Designing a minibinder against a Pseudomonas type VI secretion protein

A glutamine, the second of an adjacent pair, sits in an acid-rich loop of our target, a type VI secretion protein from Pseudomonas. Its amide can both donate and accept hydrogen bonds.

The target sequence, possibly one domain of the protein, is: MNRMSAWLLSLTAVCSAAQATSAVDAARQSLKNYGLAHCLAERFTEPSAMRQDVGHALGMYGVLGAGRYDVQQNEDTLEILHNPYTATTDYVAQAYEQASGSSKYSRDKVVLHACLEVYNSRAFDEFIQTQDRYIRPDG

The starting binder, 69 residues long, is: MSLIVRAERRIELIVELFEELQEALKKMARRGGDGDDDIKAYMYRDYLIFQIFFEEERLERVLREIARQ

Here is the predicted structure of the unmutated complex.
Amino acid sequence: MNRMSAWLLSLTAVCSAAQATSAVDAARQSLKNYGLAHCLAERFTEPSAMRQDVGHALGMYGVLGAGRYDVQQNEDTLEILHNPYTATTDYVAQAYEQASGSSKYSRDKVVLHACLEVYNSRAFDEFIQTQDRYIRPDG
Amino acid sequence: MSLIVRAERRIELIVELFEELQEALKKMARRGGDGDDDIKAYMYRDYLIFQIFFEEERLERVLREIARQ
Repeated sequence: MNRMSAWLLSLTAVCSAAQATSAVDAARQSLKNYGLAHCLAERFTEPSAMRQDVGHALGMYGVLGAGRYDVQQNEDTLEILHNPYTATTDYVAQAYEQASGSSKYSRDKVVLHACLEVYNSRAFDEFIQTQDRYIRPDG
Repeated sequence: MSLIVRAERRIELIVELFEELQEALKKMARRGGDGDDDIKAYMYRDYLIFQIFFEEERLERVLREIARQ
């Protein structure tokens, strides 16, 4: 028996599975990061270096940057049936409104804290996973 | 629905998206870096660019299918 061939087949299978898992994890992480960047962009409205940086982050993780998710469309009417990016920003906006993080002294909600509370939540992770079927196949 | 009608509808949508992109770019040029509106304008521009690429890819598929007829 050629044990070198069995080893090579095992290494190939492990590498392929690790790359597929990494591609899904990377897609999920990119969509989460887009949600976070959008959360901050909607709520830090004053011109600043931070606001400019958030704008660049949106480009990196969003539709033009990551490009990892497809959009579901009715082929006859062209109606968009589902867009993972807008679904994600809608989810985050709704979850942000329910997040805690009020300052006792001056603000109803600390924006960074509330956006991170959504970003780090198990519910958000579960929502992101519902978008997996829209991940573009490697091709 | 015929493949030709599907292609025509996508071309019309692509033209509308380009017109909308053109308007968005004009608004961005006139505003000259207004704070909050600049970020939303960049996001809308990027959304429109992606929609155009998406629809062009789908149009290409329809045109290839027509060519097989």

All structures and outcomes here are inferred from computer predictions, and none is measured. Each variant adds mutations to the incumbent, the best design so far, and is compared with it. Mutations always belong to the binder.

On the matter of D36L, Y47F and R58F, predicted binding suffers. These make one loop position and two on the second helix more hydrophobic. Neither the start nor the variant docks reliably, so contacts cannot explain the result.

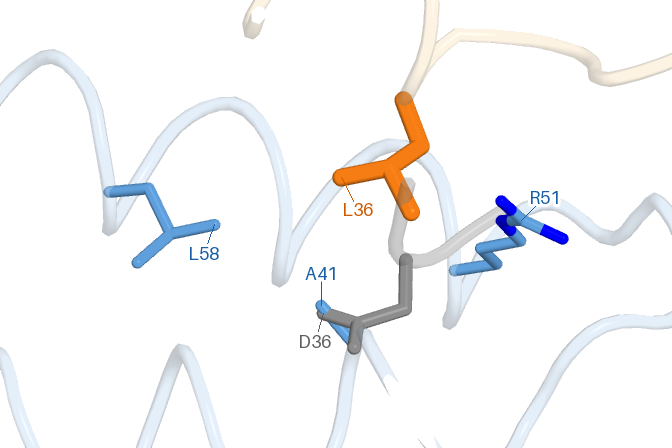
D36L near target A41, R51 and L58, with the old side chain gray, the new one orange and target residues blue. These views use one predicted model apiece and draw its polar contacts as dashes; a bond that most other predictions lack is treated as absent in the text.

The predicted effect of D36E, F50L and E57Q is weaker binding. The loop acid lengthens, while the second helix loses a ring and a charge. Again there is no dependable pose to interpret.

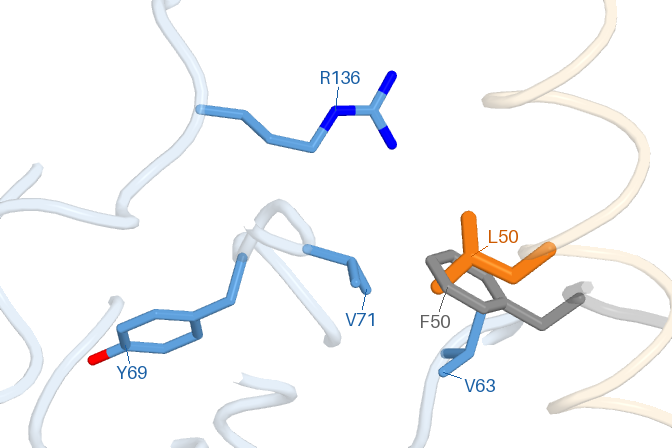
F50L near target V63, Y69, V71 and R136.

Within the binder, F50V and E55H decrease the predicted affinity. The second helix trades a ring for a small branched side chain and an acid for histidine, and its placement stays uncertain.

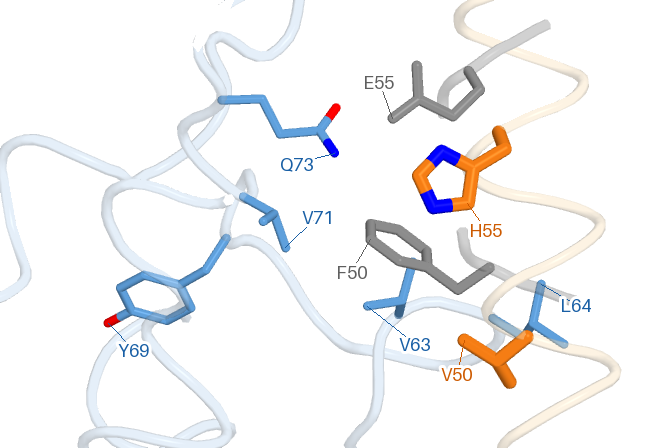
F50V and E55H near target V63, V71 and Q73.

Predicted binding after R10L and E55L is worse than the incumbent's. Each helix gives up a charge for leucine without settling on the target, and the start remains the incumbent.

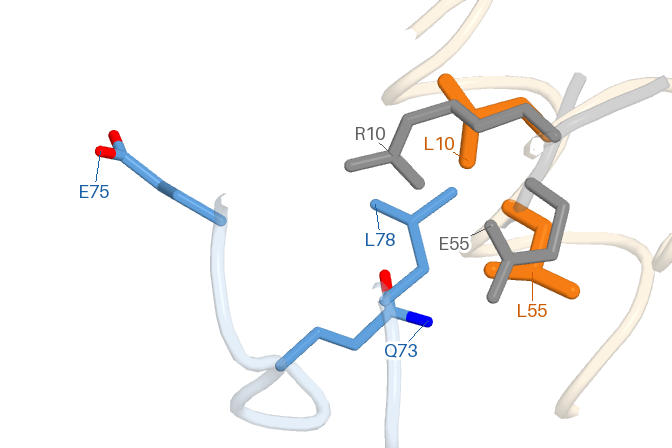
R10L and E55L near target Q73, E75 and L78.

D36Q and Y42M on the binder: predicted binding is up. A credible pose now appears. The backbone of loop residue Q36 hydrogen bonds to target R51, and M42 on the second helix rests against target G55. Glycine leaves room on a helix surface, which flexible methionine may fill more easily than tyrosine, though either mutation could be responsible. Both are carried forward.

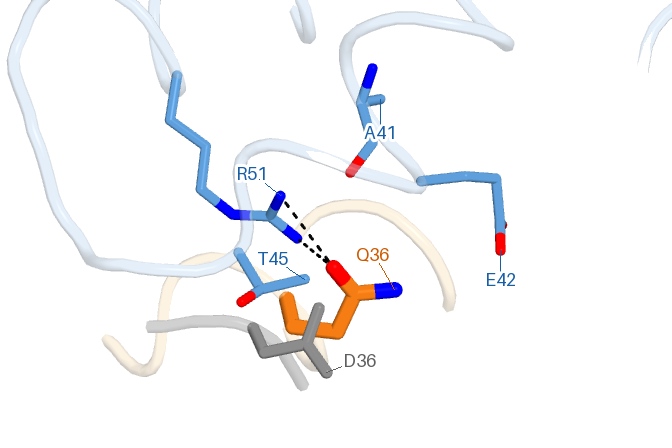
D36Q near target A41, E42 and R51.

For the Y47H and E55D variant, binding is expected to be far weaker. On the second helix, Y47 has no regular partner, but E55 hydrogen bonds to target Q73. Shortening that acid may disturb the bond, although the variant has no reliable pose in which to check.

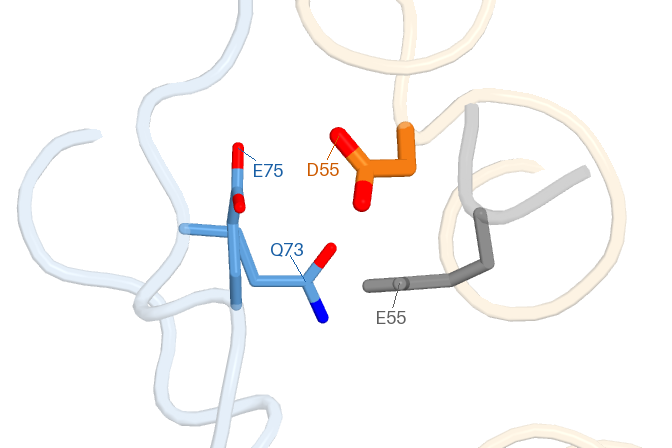
E55D near target Q73 and E75.

On the matter of I39Y and M43V, modelled binding suffers. In the incumbent's second helix, I39 nestles against target A41, R51 and G55, and M43 lies against target H38. The variant no longer docks convincingly. Tyrosine may crowd the first site, or valine fall short of the second.

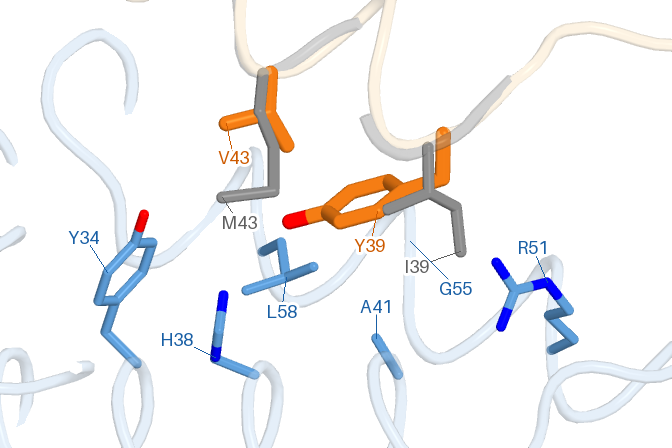
I39Y and M43V superimposed near target H38, A41, R51 and G55.

The predicted effect of L13F and D46Y is much weaker binding. L13, on the first helix, meets target L78, and D46, on the second, meets target L64. With rings at both positions the pose becomes uncertain, and we cannot tell which is at fault.

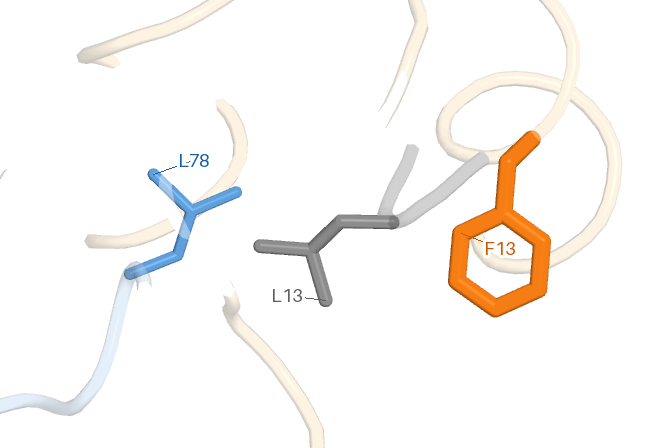
L13F superimposed near target L78.

Within the binder, R10T, Q51L, E55T and E57Q lower the expected affinity. R10 on the first helix hydrogen bonds to target Q73, forms a salt bridge with target E75 and leans on target L78. On the second helix, E55 also bonds to Q73, while Q51 only grazes target I80 and E57 has no lasting partner. The variant loses its defined pose, plausibly because short threonines cannot replace those polar links.

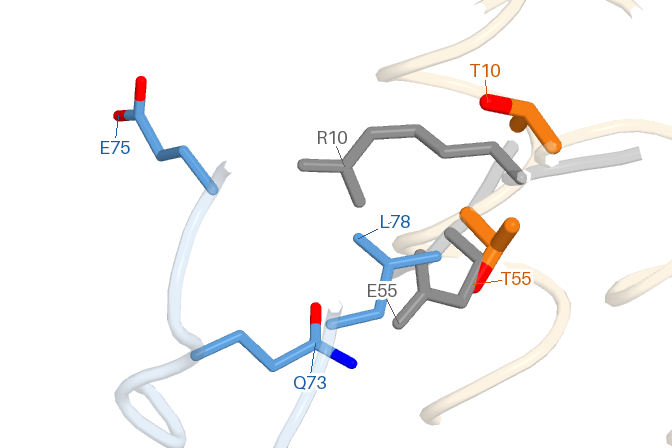
R10T and E55T near target Q73, E75 and L78.

Predicted binding after I39V, Y47E and Q51M is better than the incumbent's. All three lie on the second helix. V39 keeps target R51 and G55 but lets go of A41, and E47 just brushes target V63. M51 sits against target I80, which glutamine only skimmed. That hydrophobic pairing is a reasonable explanation, though it is not tested alone. This variant becomes the incumbent.

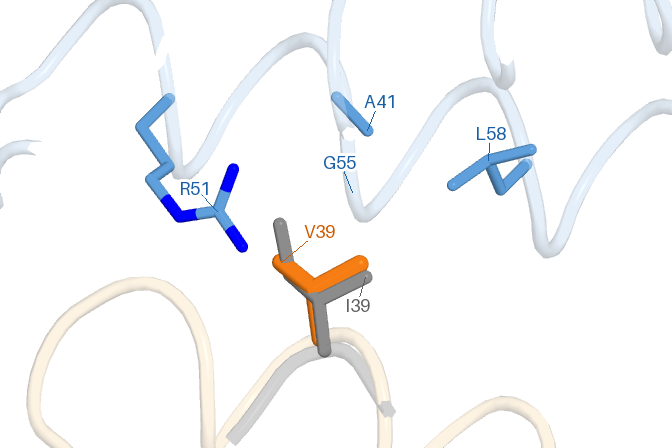
I39V near target A41, R51, G55 and L58.

G35P, Q36F and F50Y on the binder: computed binding is sharply down. In the loop, position 35 stays out of contact, and F36 grazes target R51 where Q36 by now has no stable contact. Y50 retains phenylalanine's packing on target V63 and V71 and adds hydrogen bonds to target D70 and the V71 backbone. However, binder R58 loses its salt bridge to D70. That loss, or proline stiffening the loop, may outweigh the new bonds.

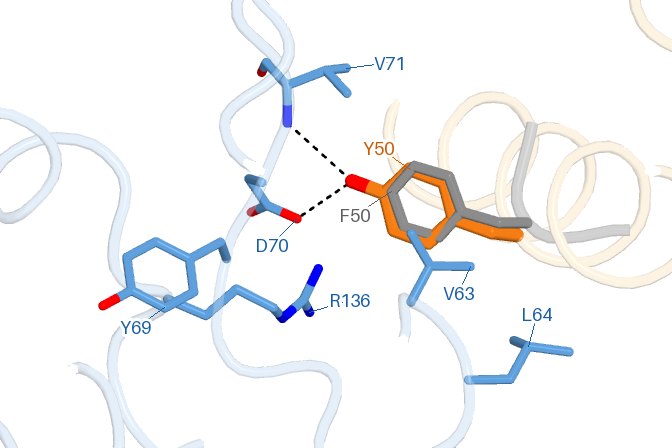
F50Y near target V63, D70 and V71.

For the L13Y, F50R, F54I and R58K variant, binding is expected to be stronger. Y13 keeps the contact with target L78. R50 leaves target V63 and V71, hydrogen bonding instead to the backbone of target G62 and lying against target Y85. I54 holds V71 but releases target Q73. K58 preserves the D70 salt bridge and adds hydrogen bonds to Q73 and the V71 backbone.

The rest of the second helix adjusts too. Binder M42, D46 and M51 gain target H56, V63 and V71 respectively, while contacts with target H38 and L64 disappear. Replacing two rings may let long, basic side chains reach the target's backbone oxygens. All four mutations are kept and share the credit.

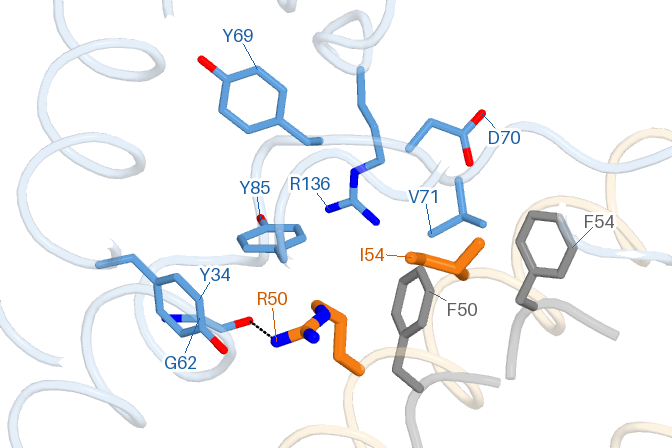
F50R and F54I near target G62, V71 and Y85.

On the matter of Y13V and V39N, predicted binding suffers badly. Y13 covers target L78, and V39 now fits against target R51, Q52 and G55. The variant cannot be placed reliably. Shrinking one packing residue and making the other polar may loosen both helices from the target.

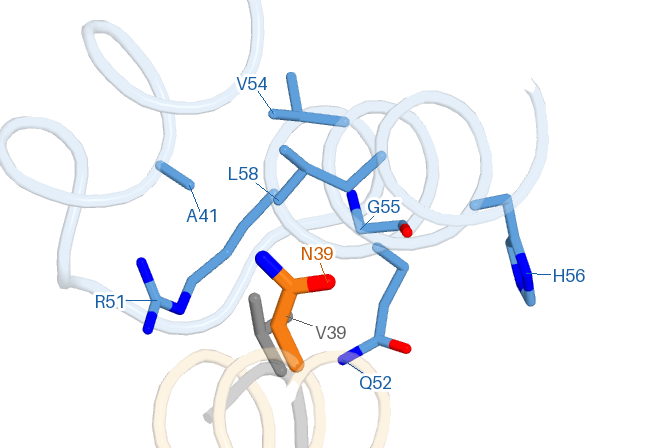
V39N superimposed near target R51, Q52 and G55.

The predicted effect of R10V and E57F is weaker binding. V10 still touches target L78 but gives up Q73 and E75, although binder R6 takes over the E75 salt bridge. F57 merely rests on target R136, with which E57 now forms a salt bridge. Binder K58 also loses target D70, and M51 loses target V71. Nonpolar packing seems a poor substitute for these charge pairs.

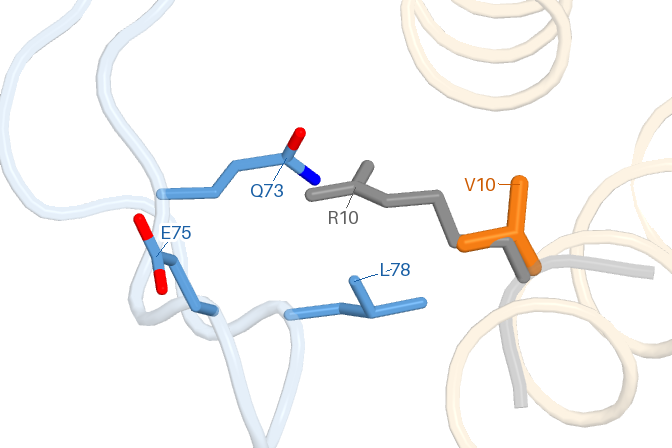
R10V near target Q73, E75 and L78.

Within the binder, R9K and D37T leave the predicted affinity about the same. On the first helix, lysine skims target D76 and L78 much as arginine does. In the loop, T37 gives up a salt bridge to target R51 and only brushes target Q52, while binder M51 slips off target V71. These contacts may be dispensable, but nothing is gained and the incumbent stays.

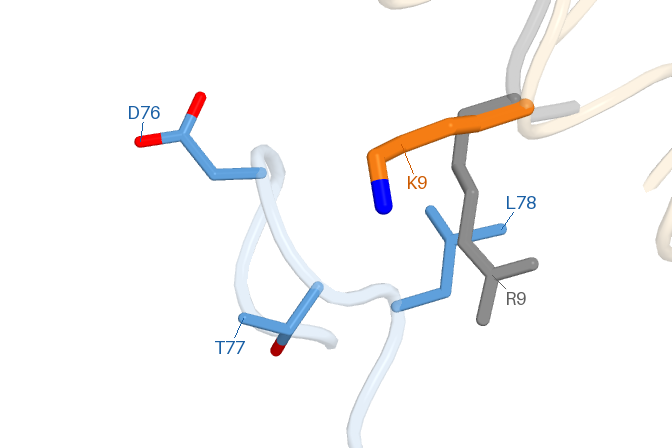
R9K near target D76, T77 and L78.

Modelled binding after R10W, M51R and E57S is far worse than the incumbent's. W10 keeps target L78 but forfeits Q73 and E75. Binder R51 loses methionine's contact with target V71, and S57 loses the bridge to target R136. Binder K58 gains packing on Q73, apparently too little to offset poorly matched chemistry at three sites.

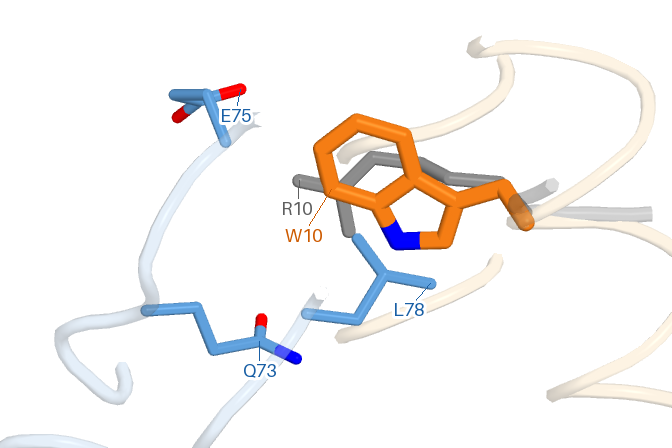
R10W near target Q73, E75 and L78.

R10K, Y13F, M42G and K58Q on the binder: expected binding is far down. No trustworthy pose remains. Lysine offers fewer hydrogen bond donors than R10 has for target Q73 and E75, and phenylalanine removes the hydroxyl from the residue covering target L78. Glycine strips away the packing on target G55 and H56, and glutamine cannot form a salt bridge with target D70. Any of these could contribute.

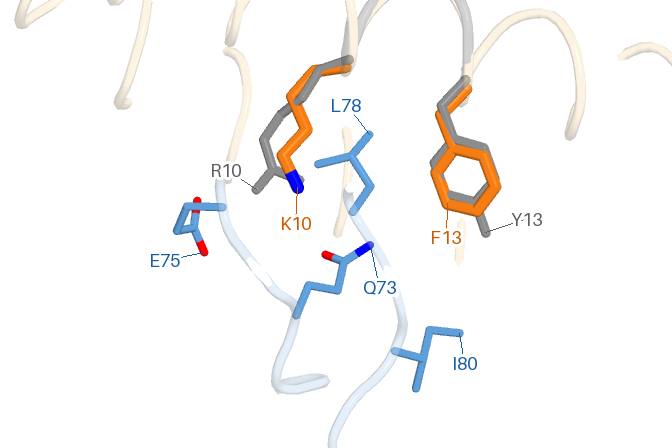
Y13F and R10K superimposed near target Q73, E75, L78 and I80.

For the I4E and E55N variant, binding is expected to be stronger. Position 4, early in the first helix, makes no lasting contact either way. N55 keeps the hydrogen bond to target Q73, and binder M51 regains target I80. Asparagine is about as short as the aspartate tried earlier, so reach alone is unlikely to be the issue. A neutral amide may suit this acidic loop better, though I4E could also contribute. Both are adopted.

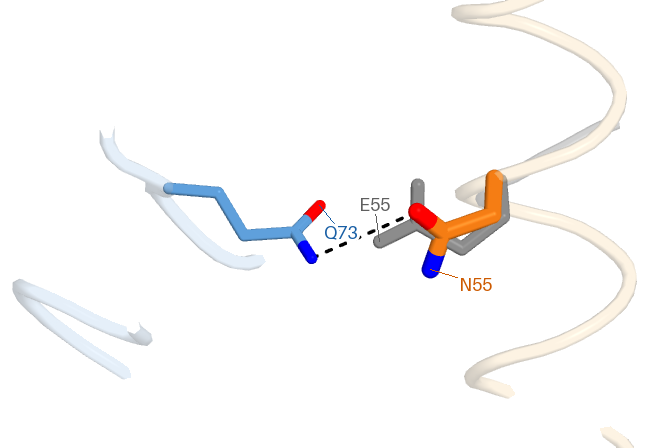
E55N near target Q73.

On the matter of R9K, A24V and F53I, predicted binding is essentially unaffected. K9 exchanges arginine's hydrogen bond to the backbone of target D76 for light contact with D76 and L78. Position 24 on the first helix stays clear of the target, and I53 on the second only just reaches target R136. These positions appear tolerant, and the incumbent stands.

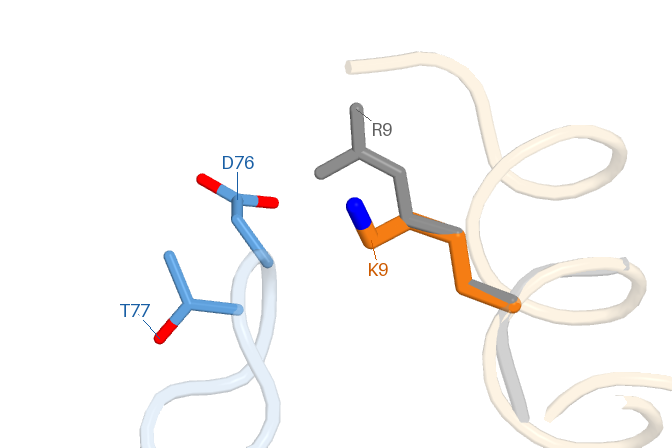
R9K near target D76 and T77.

The best design is therefore the I4E and E55N variant, with a confidently modelled interface and far better predicted binding than the start. It also carries L13Y, D36Q, I39V, Y42M, Y47E, F50R, Q51M, F54I and R58K.

Its sequence is: MSLEVRAERRIEYIVELFEELQEALKKMARRGGDGQDDVKAMMYRDELIRMIFINEEKLERVLREIARQ

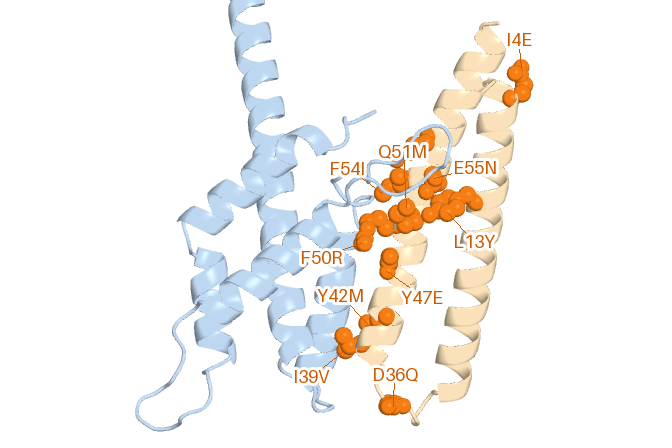
The final complex, with the target pale blue, the binder pale orange and side chains that differ from the start as orange spheres.

What does this target want? Along its acidic loop, the predictions favor arginine at binder position 10 for target Q73 and E75, lysine at 58 for target D70 and Q73, and asparagine at 55 for Q73. Between these polar links they favor packing, with tyrosine at 13 on target L78, methionine at 51 on target V71 and I80, and isoleucine at 54 on V71. Around the target's helical glycines they favor valine at 39 and methionine at 42 against G55, and arginine at 50 reaching the G62 backbone and Y85. Glutamate at 57 complements target R136.

The predictions disfavor replacing binder R10 or E57, placing a bulky or polar residue at 39, putting a positive charge at 51, and removing the charge at 58. Since the mutations all come in groups, these preferences describe combinations more securely than single residues.